# An antibody Fv against a Ner family transcriptional regulator

The target is a Ner family transcriptional regulator from Alphaproteobacteria.

Target sequence (residues cited without a prefix): MPRTGWHPADITAAVRKKGMTLTALALSHGLSESACRKALLTKYAKAEIAISRFIDVPLHELWPERWTPDGSRIRRQRNQA

Starting Fv (heavy chain H: and light chain L:, each numbered sequentially): VH: EVKLHQSGAELVNPGASVKISCKAPGYDFSKTVMEWVKQRPGHGLEWIGEIYIIFGKINYNEKFKDKATFTADTSSNTAYMQLSSLTSDDSAVYYCAKGNFRYWGQGTTVTVSS VL: DIELTQSPSSMYASLGERVTITCKASQDISNYLNWFQQKPGKSPKTLIYHADKLQDGVPSRFSGSGSGQDYSLIISSLEFEDMGIYYCLQGYSYPLTFGGGTKLELK

Computed backbone of the complex, before any changes:
């Protein structure tokens, strides 16, 4: 079975347990108020980095389809030779 | 494989400054949050602070805010920490770390002559 | 600042022994705790993050437990390579703070 990331509800809960909302976290990093909520649904590197550091969970554990274990952004690859 | 490479050991006079480099080869340096840590013999580990390279955002431990200055150069994939007004209390091994402390540099020993 | 108190500060243990190292926080840190191992002359190595999650590549004999203020690192059956100093780190609030360390030596 492929490894899955964290459920959006679990990410939200982890942020809340540190006394923050997703909106407040985004604003504290100079992002729009919806940025961290958007990151739960779609790729958004800046918001993902803010969440990952705040809840102290590696990016690839949160979003294994978006980040490699060494912290590099996964890009959609064209058909390779 | 990811390896953080720090600059070499420094022997410096009191009152001087030193700039420690941490080279982070690999993809997406700009997406790195770099942590800096001090280790003195017999005193364990102290968090100095961090830099979100993508935001230019820095969180200093208040204890070090007048001691340490973080910068980064994305063209060379290198983060820097400058320590100023050195005293014997600044003699320590200094580490950089990334990936929520998963990857650590080898350490840079700074010795301030008494 | 959140203080982390590790116990014991040092200990001797035999191969195959179950080892428990504790870390007590001065306030509730809601599982925002990491465990590190450091061997002489080497950089720290992450073992456990978020109180009980095993870092990839770390042997399964290591585990973490606890909640609130009280956390433990457990080595189920000590091996020779496990000698070193163990540190906890809280990630709950700034500044991040480390425990004082636990030195683990072979009996």

Every structure here is a computed model of the complex, and every binding outcome is a prediction from such models, not a measurement.

## CDR-H3 and the surrounding loops

Trial 1 makes the change H:G99F in CDR-H3, where the glycine has no consistent contact with the target. The predicted effect is strongly negative, and the starting Fv remains the working design. The model cannot place the variant with confidence. A large ring may be hard to accommodate here, at least in this background.

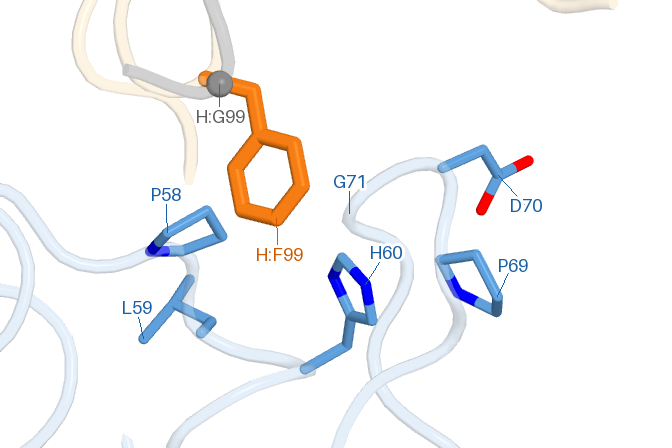
H:G99F near target P58, H60 and D70, with the old side chain in gray, the new one in orange and target residues in blue. Dashes in these pictures mark polar contacts in a single prediction; the text counts only contacts that most of the models share.

Trial 2 combines H:E50Y in CDR-H2, H:R102N in CDR-H3, and L:Y92R and L:Y94F in CDR-L3. H:E50 forms a salt bridge with R53, and H:R102 hydrogen-bonds to H60. L:Y92 lies against K18 and bonds to it through its own backbone, while L:Y94 only grazes R53. The set is predicted to be highly deleterious, and no reliable pose emerges. Removing an acid from R53 and putting a positive charge beside K18 are both plausible causes.

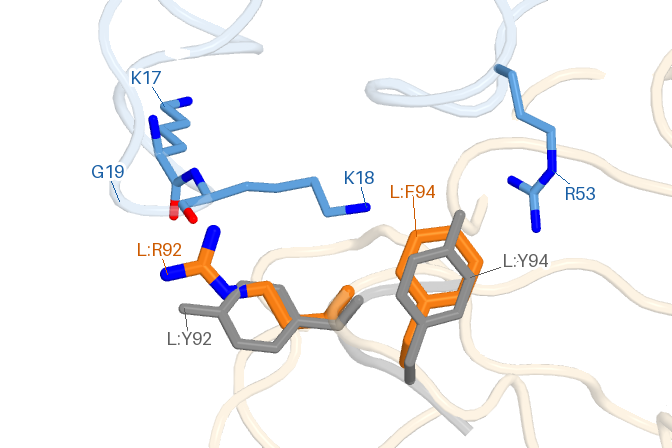
L:Y92R and L:Y94F laid onto the earlier pose, near target K17, K18 and R53.

Trial 3 brings H:G99F together with H:F55D in CDR-H2, H:Y103F in CDR-H3 and L:Y32M in CDR-L1. H:F55 rests on H29, L31 and K46. H:Y103 lies against D70 and hydrogen-bonds to the P69 backbone, while L:Y32 contacts K18 and I55 and bonds to the A14 backbone. The combination is computed to be favorable and becomes the working design.

H:D55 now only brushes H29, H:F99 covers P58, L59, H60, D70 and G71, and H:F103 stays on D70. L:M32 fits against K18, I55 and D56, perhaps helped by its flexibility. Elsewhere, L:L96 gains contact with R53, L:K53 leaves W6, and L:D56 no longer sits near the like charge of E61. No single change can take the credit.

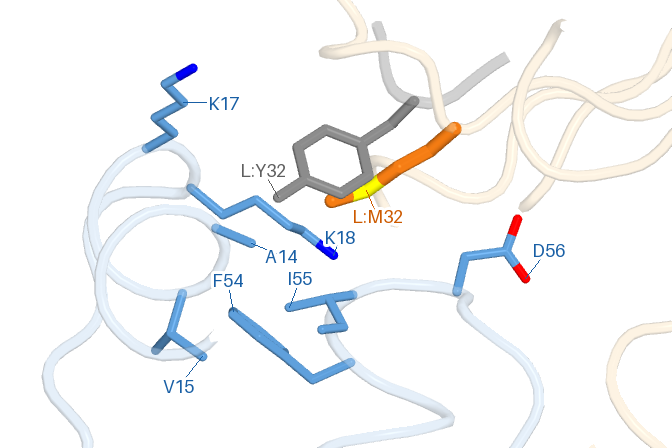
L:Y32M among target A14, K18, I55 and D56.

## The CDR1 loops and CDR-H3

Trial 4 tries H:G26L in CDR-H1, where the glycine makes only glancing contact with S72. This is predicted to be deleterious and is not kept. The leucine finds no lasting contact, so the interface offers little explanation. The loop may need a backbone shape that glycine adopts more easily.

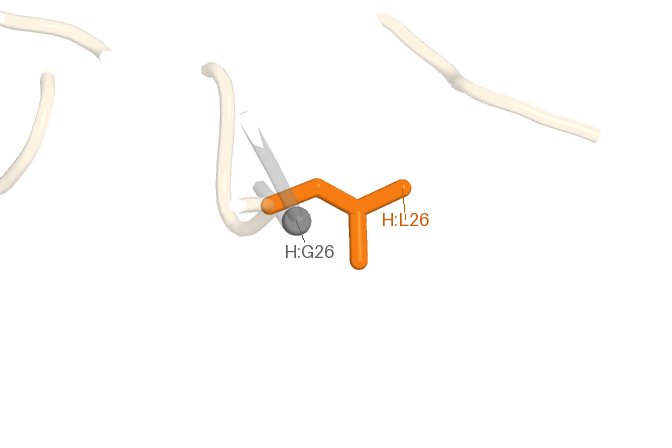
H:G26L, with no target residue close enough to be drawn.

In trial 5, L:M32D replaces the methionine lying against K18, I55 and D56. The predicted effect is strongly negative, so the methionine stays. The Fv takes a different pose, in which the aspartate just grazes I49. Although K18 might seem to invite an acid, a short charged side chain probably covers I55 poorly and repels the target's D56.

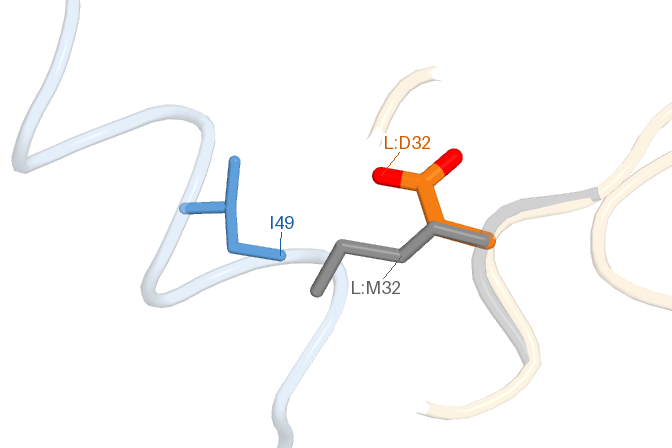
L:M32D near target I49, with the old binder laid onto the new pose.

Trial 6 combines H:K31L in CDR-H1 with H:F99Y, H:N100T and L:Y92N. H:K31 contacts A45, I49, W67 and R73, and H:F99 covers P58 to H60, D70 and G71. H:N100, in CDR-H3, hydrogen-bonds to D56 and touches P58. L:Y92 lies against K18, bonding to it and to the K17 backbone. Together the changes are computed to be unfavorable, and none is retained.

H:Y99 keeps the ring contacts and adds hydrogen bonds to L59 and H60, while H:L31 gives up only A45. However, H:T100 loses the bond to D56, L:N92 keeps only its backbone bond to K18, and H:R102 leaves P58. These losses may outweigh the new bonds.

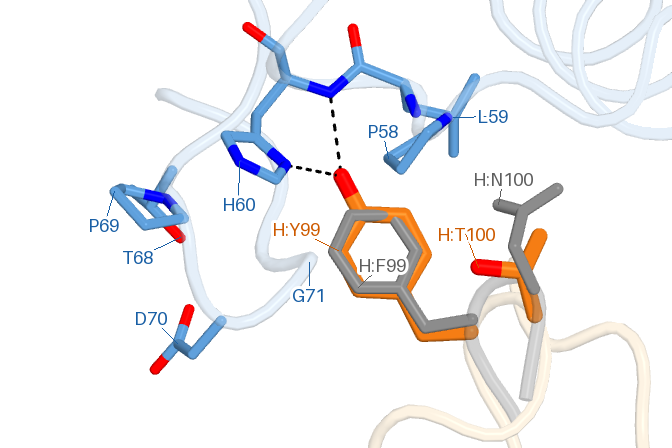
H:F99Y and H:N100T beside target P58, L59, H60 and D70.

Trial 7 is the reversion H:F99G, removing the ring that covers P58 to H60, D70 and G71. The predicted effect is positive, and this becomes the working design. The glycine again has no consistent target contact, so contacts do not explain the gain. The ring may crowd the interface or strain the loop. In both backgrounds compared directly, glycine is favored, which suggests that trial 3 improved in spite of H:G99F.

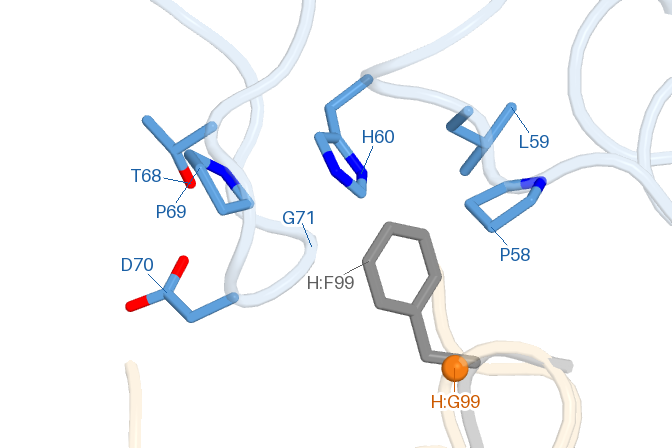
H:F99G near target P58, L59, H60 and D70.

Trial 8 is another reversion, H:F103Y, at the ring resting on D70. It is predicted to be neutral, and the working design keeps phenylalanine. Tyrosine holds the D70 contact and restores the hydrogen bond to the P69 backbone, which apparently adds little. By elimination, the gain in trial 3 probably comes from H:F55D, L:Y32M or both.

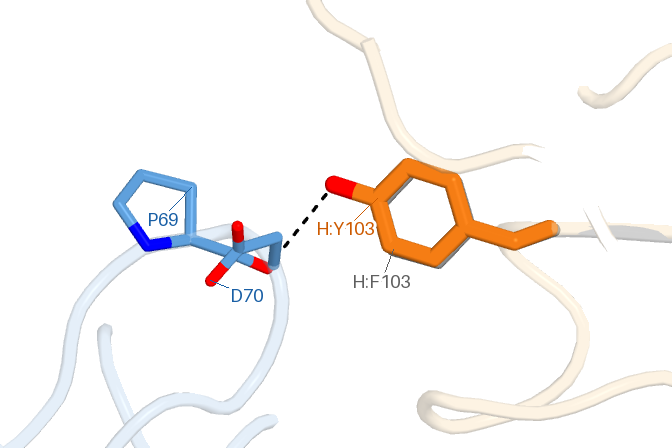
H:F103Y beside target P69 and D70.

## Around the target's R53 and D56

Trial 9 makes H:Y52G in CDR-H2, H:N100Y, L:N34R in CDR-L1 and L:Y92L. H:Y52 sits against H29, I49 and R53, and H:N100 bonds to D56 and touches P58. L:N34 is at the fringe of D56, and L:Y92 lies along K18. This variant is computed to be very unfavorable and is set aside, with no dependable pose. It likely leaves a gap at H:52 while crowding D56 with larger side chains.

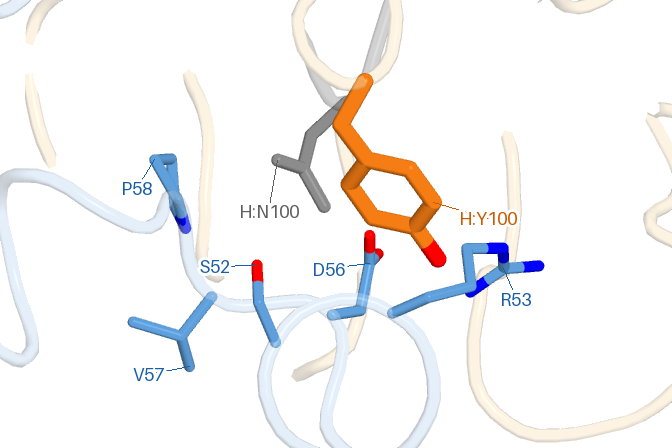
H:N100Y laid onto the earlier pose, near target R53, D56 and P58.

Trial 10 repeats L:M32D, now with glycine at H:99, and again the methionine starts against K18, I55 and D56. The change is predicted to be strongly deleterious and is dropped. This time the model settles on no trustworthy pose, so the apparent mismatch of aspartate with this patch does not depend on the ring at H:99.

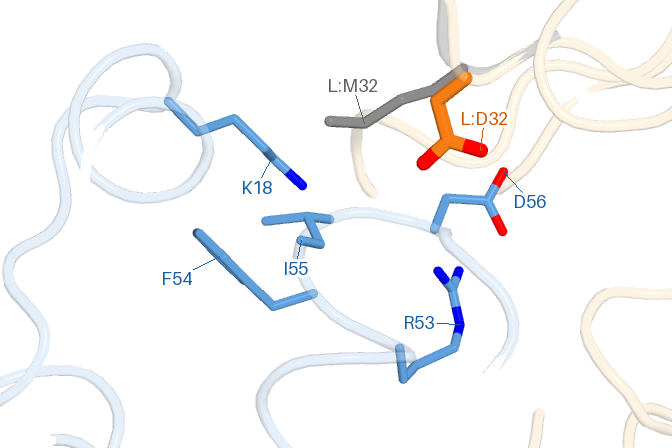
L:M32D laid onto the earlier pose, near target K18, I55 and D56.

Trial 11 combines H:K31N, H:F103T, the framework change L:Y49F, and L:L96E in CDR-L3. H:K31 contacts I49, W67 and R73, H:F103 rests on D70, and L:L96 touches R53. L:Y49 lies against P58 and E61 and hydrogen-bonds to the latter. The predicted effect is sharply negative, and the working design stands. With the pose uncertain, the cause is unclear, but L:F49 lacks the hydroxyl to bond to E61, and both heavy-chain replacements offer less packing surface.

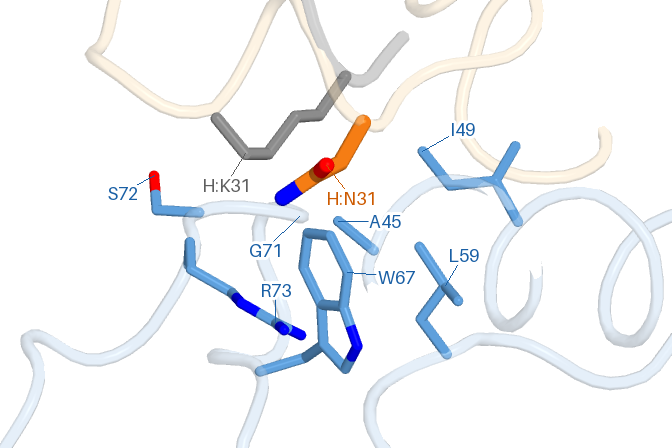
H:K31N laid onto the earlier pose, near target I49, W67 and R73.

Trial 12 tests H:Y52W and H:K57T in CDR-H2, along with H:F103S and L:H50V in CDR-L2. H:Y52 contacts H29, I49 and R53, while H:K57 touches H29 and bonds to the S28 backbone. H:F103 sits on D70 and L:H50 on V57. The group is computed to be highly unfavorable and is discarded, again without a credible pose. Tryptophan may be too bulky, threonine too short to reach S28, or serine too small to replace a ring.

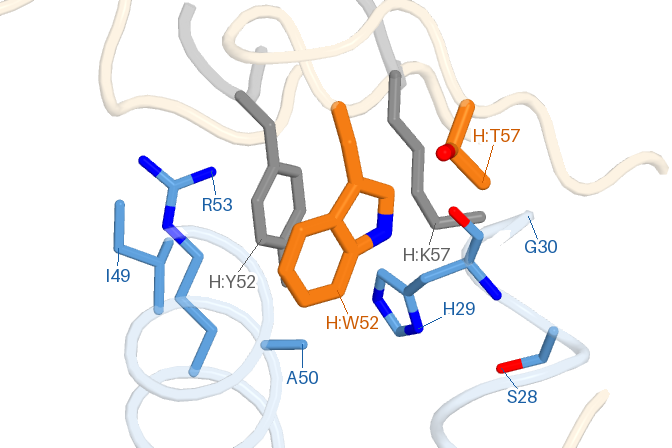
H:Y52W and H:K57T near target S28, H29, I49 and R53.

Trial 13 makes H:E50H, H:Y52A, L:M32R and, in CDR-L3, L:G91R. R53 is met by the salt bridge from H:E50, the ring of H:Y52 and a backbone hydrogen bond from L:G91, while L:M32 covers K18, I55 and D56. These changes are predicted to be severely deleterious and are not carried forward. No pose is well supported. The variant removes partners of R53 and adds arginines near it and K18, which probably spoils both fit and charge balance.

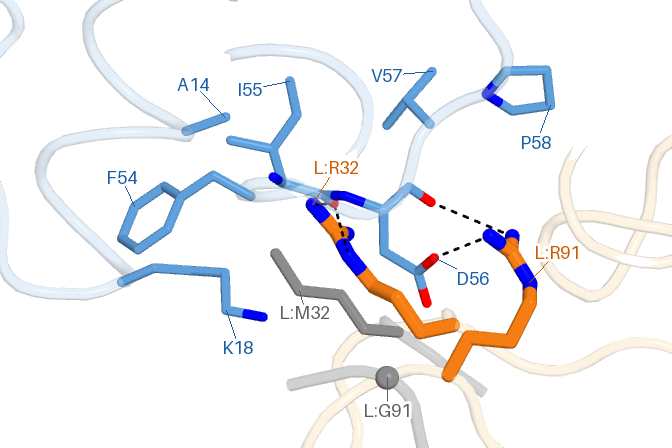
L:M32R and L:G91R near target K18, I55 and D56.

Trial 14 combines H:K98T in CDR-H3 with L:N34Y, L:Y49H and L:G91N. H:K98 only skims D70, as L:N34 does D56. L:Y49 contacts P58 and bonds to E61, and the L:G91 backbone bonds to R53. The predicted effect is strongly negative, leaving the working design unchanged.

In a shifted pose, L:Y34 bonds to D56, and L:N91 touches D56 and bonds to K18 and R53. L:H49 keeps the E61 bond, while H:T98 has no stable contact. Meanwhile H:N100 loses D56 and L:H50 loses V57. The added bulk around D56 seems to displace existing contacts.

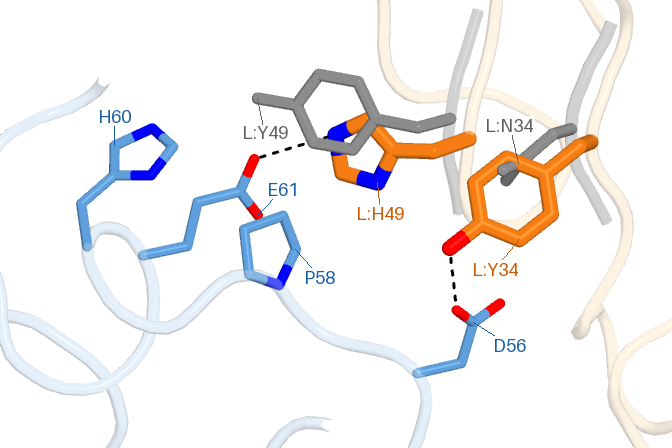
L:Y49H and L:N34Y near target D56, P58 and E61.

## Aromatic contacts of the heavy chain

Trial 15 makes the single change H:F103L, at the ring on D70. It is computed to be very unfavorable, so phenylalanine stays. Leucine hardly reaches D70, and framework residue H:V2 loses that contact too. H:V33 gains contact with R53 and H:N100 bonds to the S52 backbone, evidently without compensating. Since tyrosine serves about as well as phenylalanine, the flat ring seems to matter more than hydrophobicity alone.

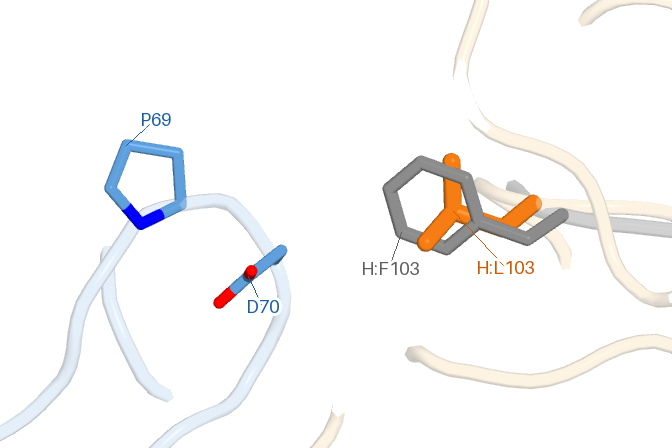
H:F103L beside target P69 and D70.

Trial 16 tries H:Y52P, replacing the ring that lies against H29, I49 and R53. The change is predicted to be strongly deleterious and is rejected, and the variant cannot be placed reliably. Proline probably fails to fill that space and may also distort CDR-H2.

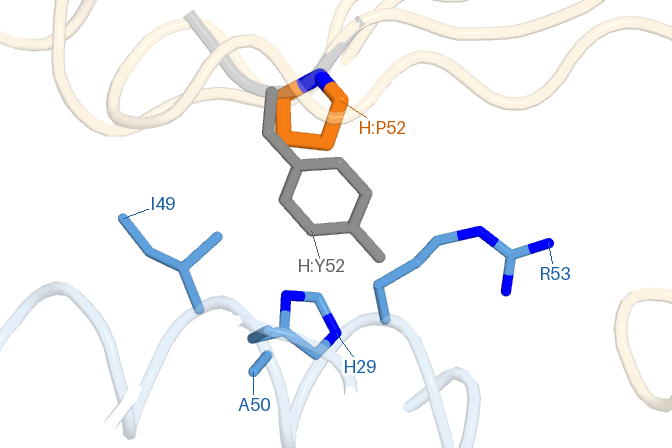
H:Y52P laid onto the earlier pose, near target H29, I49 and R53.

## What the target wants from a binder

The best design is the one from trial 7, which differs from the start by H:F55D, H:Y103F and L:Y32M. It is predicted to bind far better than the starting Fv, and its interface is modeled with confidence.

Best design: VH: EVKLHQSGAELVNPGASVKISCKAPGYDFSKTVMEWVKQRPGHGLEWIGEIYIIDGKINYNEKFKDKATFTADTSSNTAYMQLSSLTSDDSAVYYCAKGNFRFWGQGTTVTVSS VL: DIELTQSPSSMYASLGERVTITCKASQDISNMLNWFQQKPGKSPKTLIYHADKLQDGVPSRFSGSGSGQDYSLIISSLEFEDMGIYYCLQGYSYPLTFGGGTKLELK

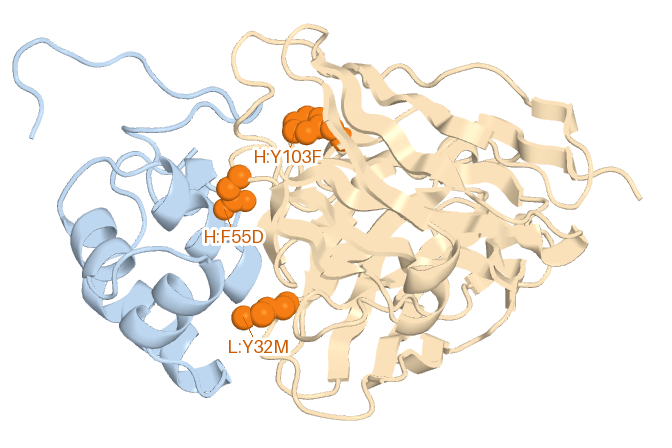
The whole final complex, with the target in pale blue, the binder in pale orange and side chains that differ from the start as orange spheres.

The single changes give the clearest guidance. The predictions favor an aromatic ring at H:103 against D70, with or without a hydroxyl, and methionine over aspartate at L:32 against K18, I55 and D56. They also favor tyrosine over proline at H:52, and glycine over the bulky replacements tried at H:26 and H:99. Aspartate at H:55 belongs to the favored design, but its own contribution is unknown.

The rest of the modeled interface is supported less directly, because these positions are changed only in groups or not at all. R53 pairs with the acids H:E35 and H:E50, with L:L96 alongside. I49 is covered by H:K31, H:Y52 and H:I54, and K18 by L:Y92. Hydrogen bonds run from H:N100 to D56, L:Y49 to E61 and H:K57 to the S28 backbone.

The predictions favor preserving that network and avoiding extra bulk around D56, positive charge near K18 and R53, and loss of the rings at H:52 and H:103. Added contacts alone are a poor guide, since the ring at H:99 touches a broad patch of the target and the design is predicted to do better without it.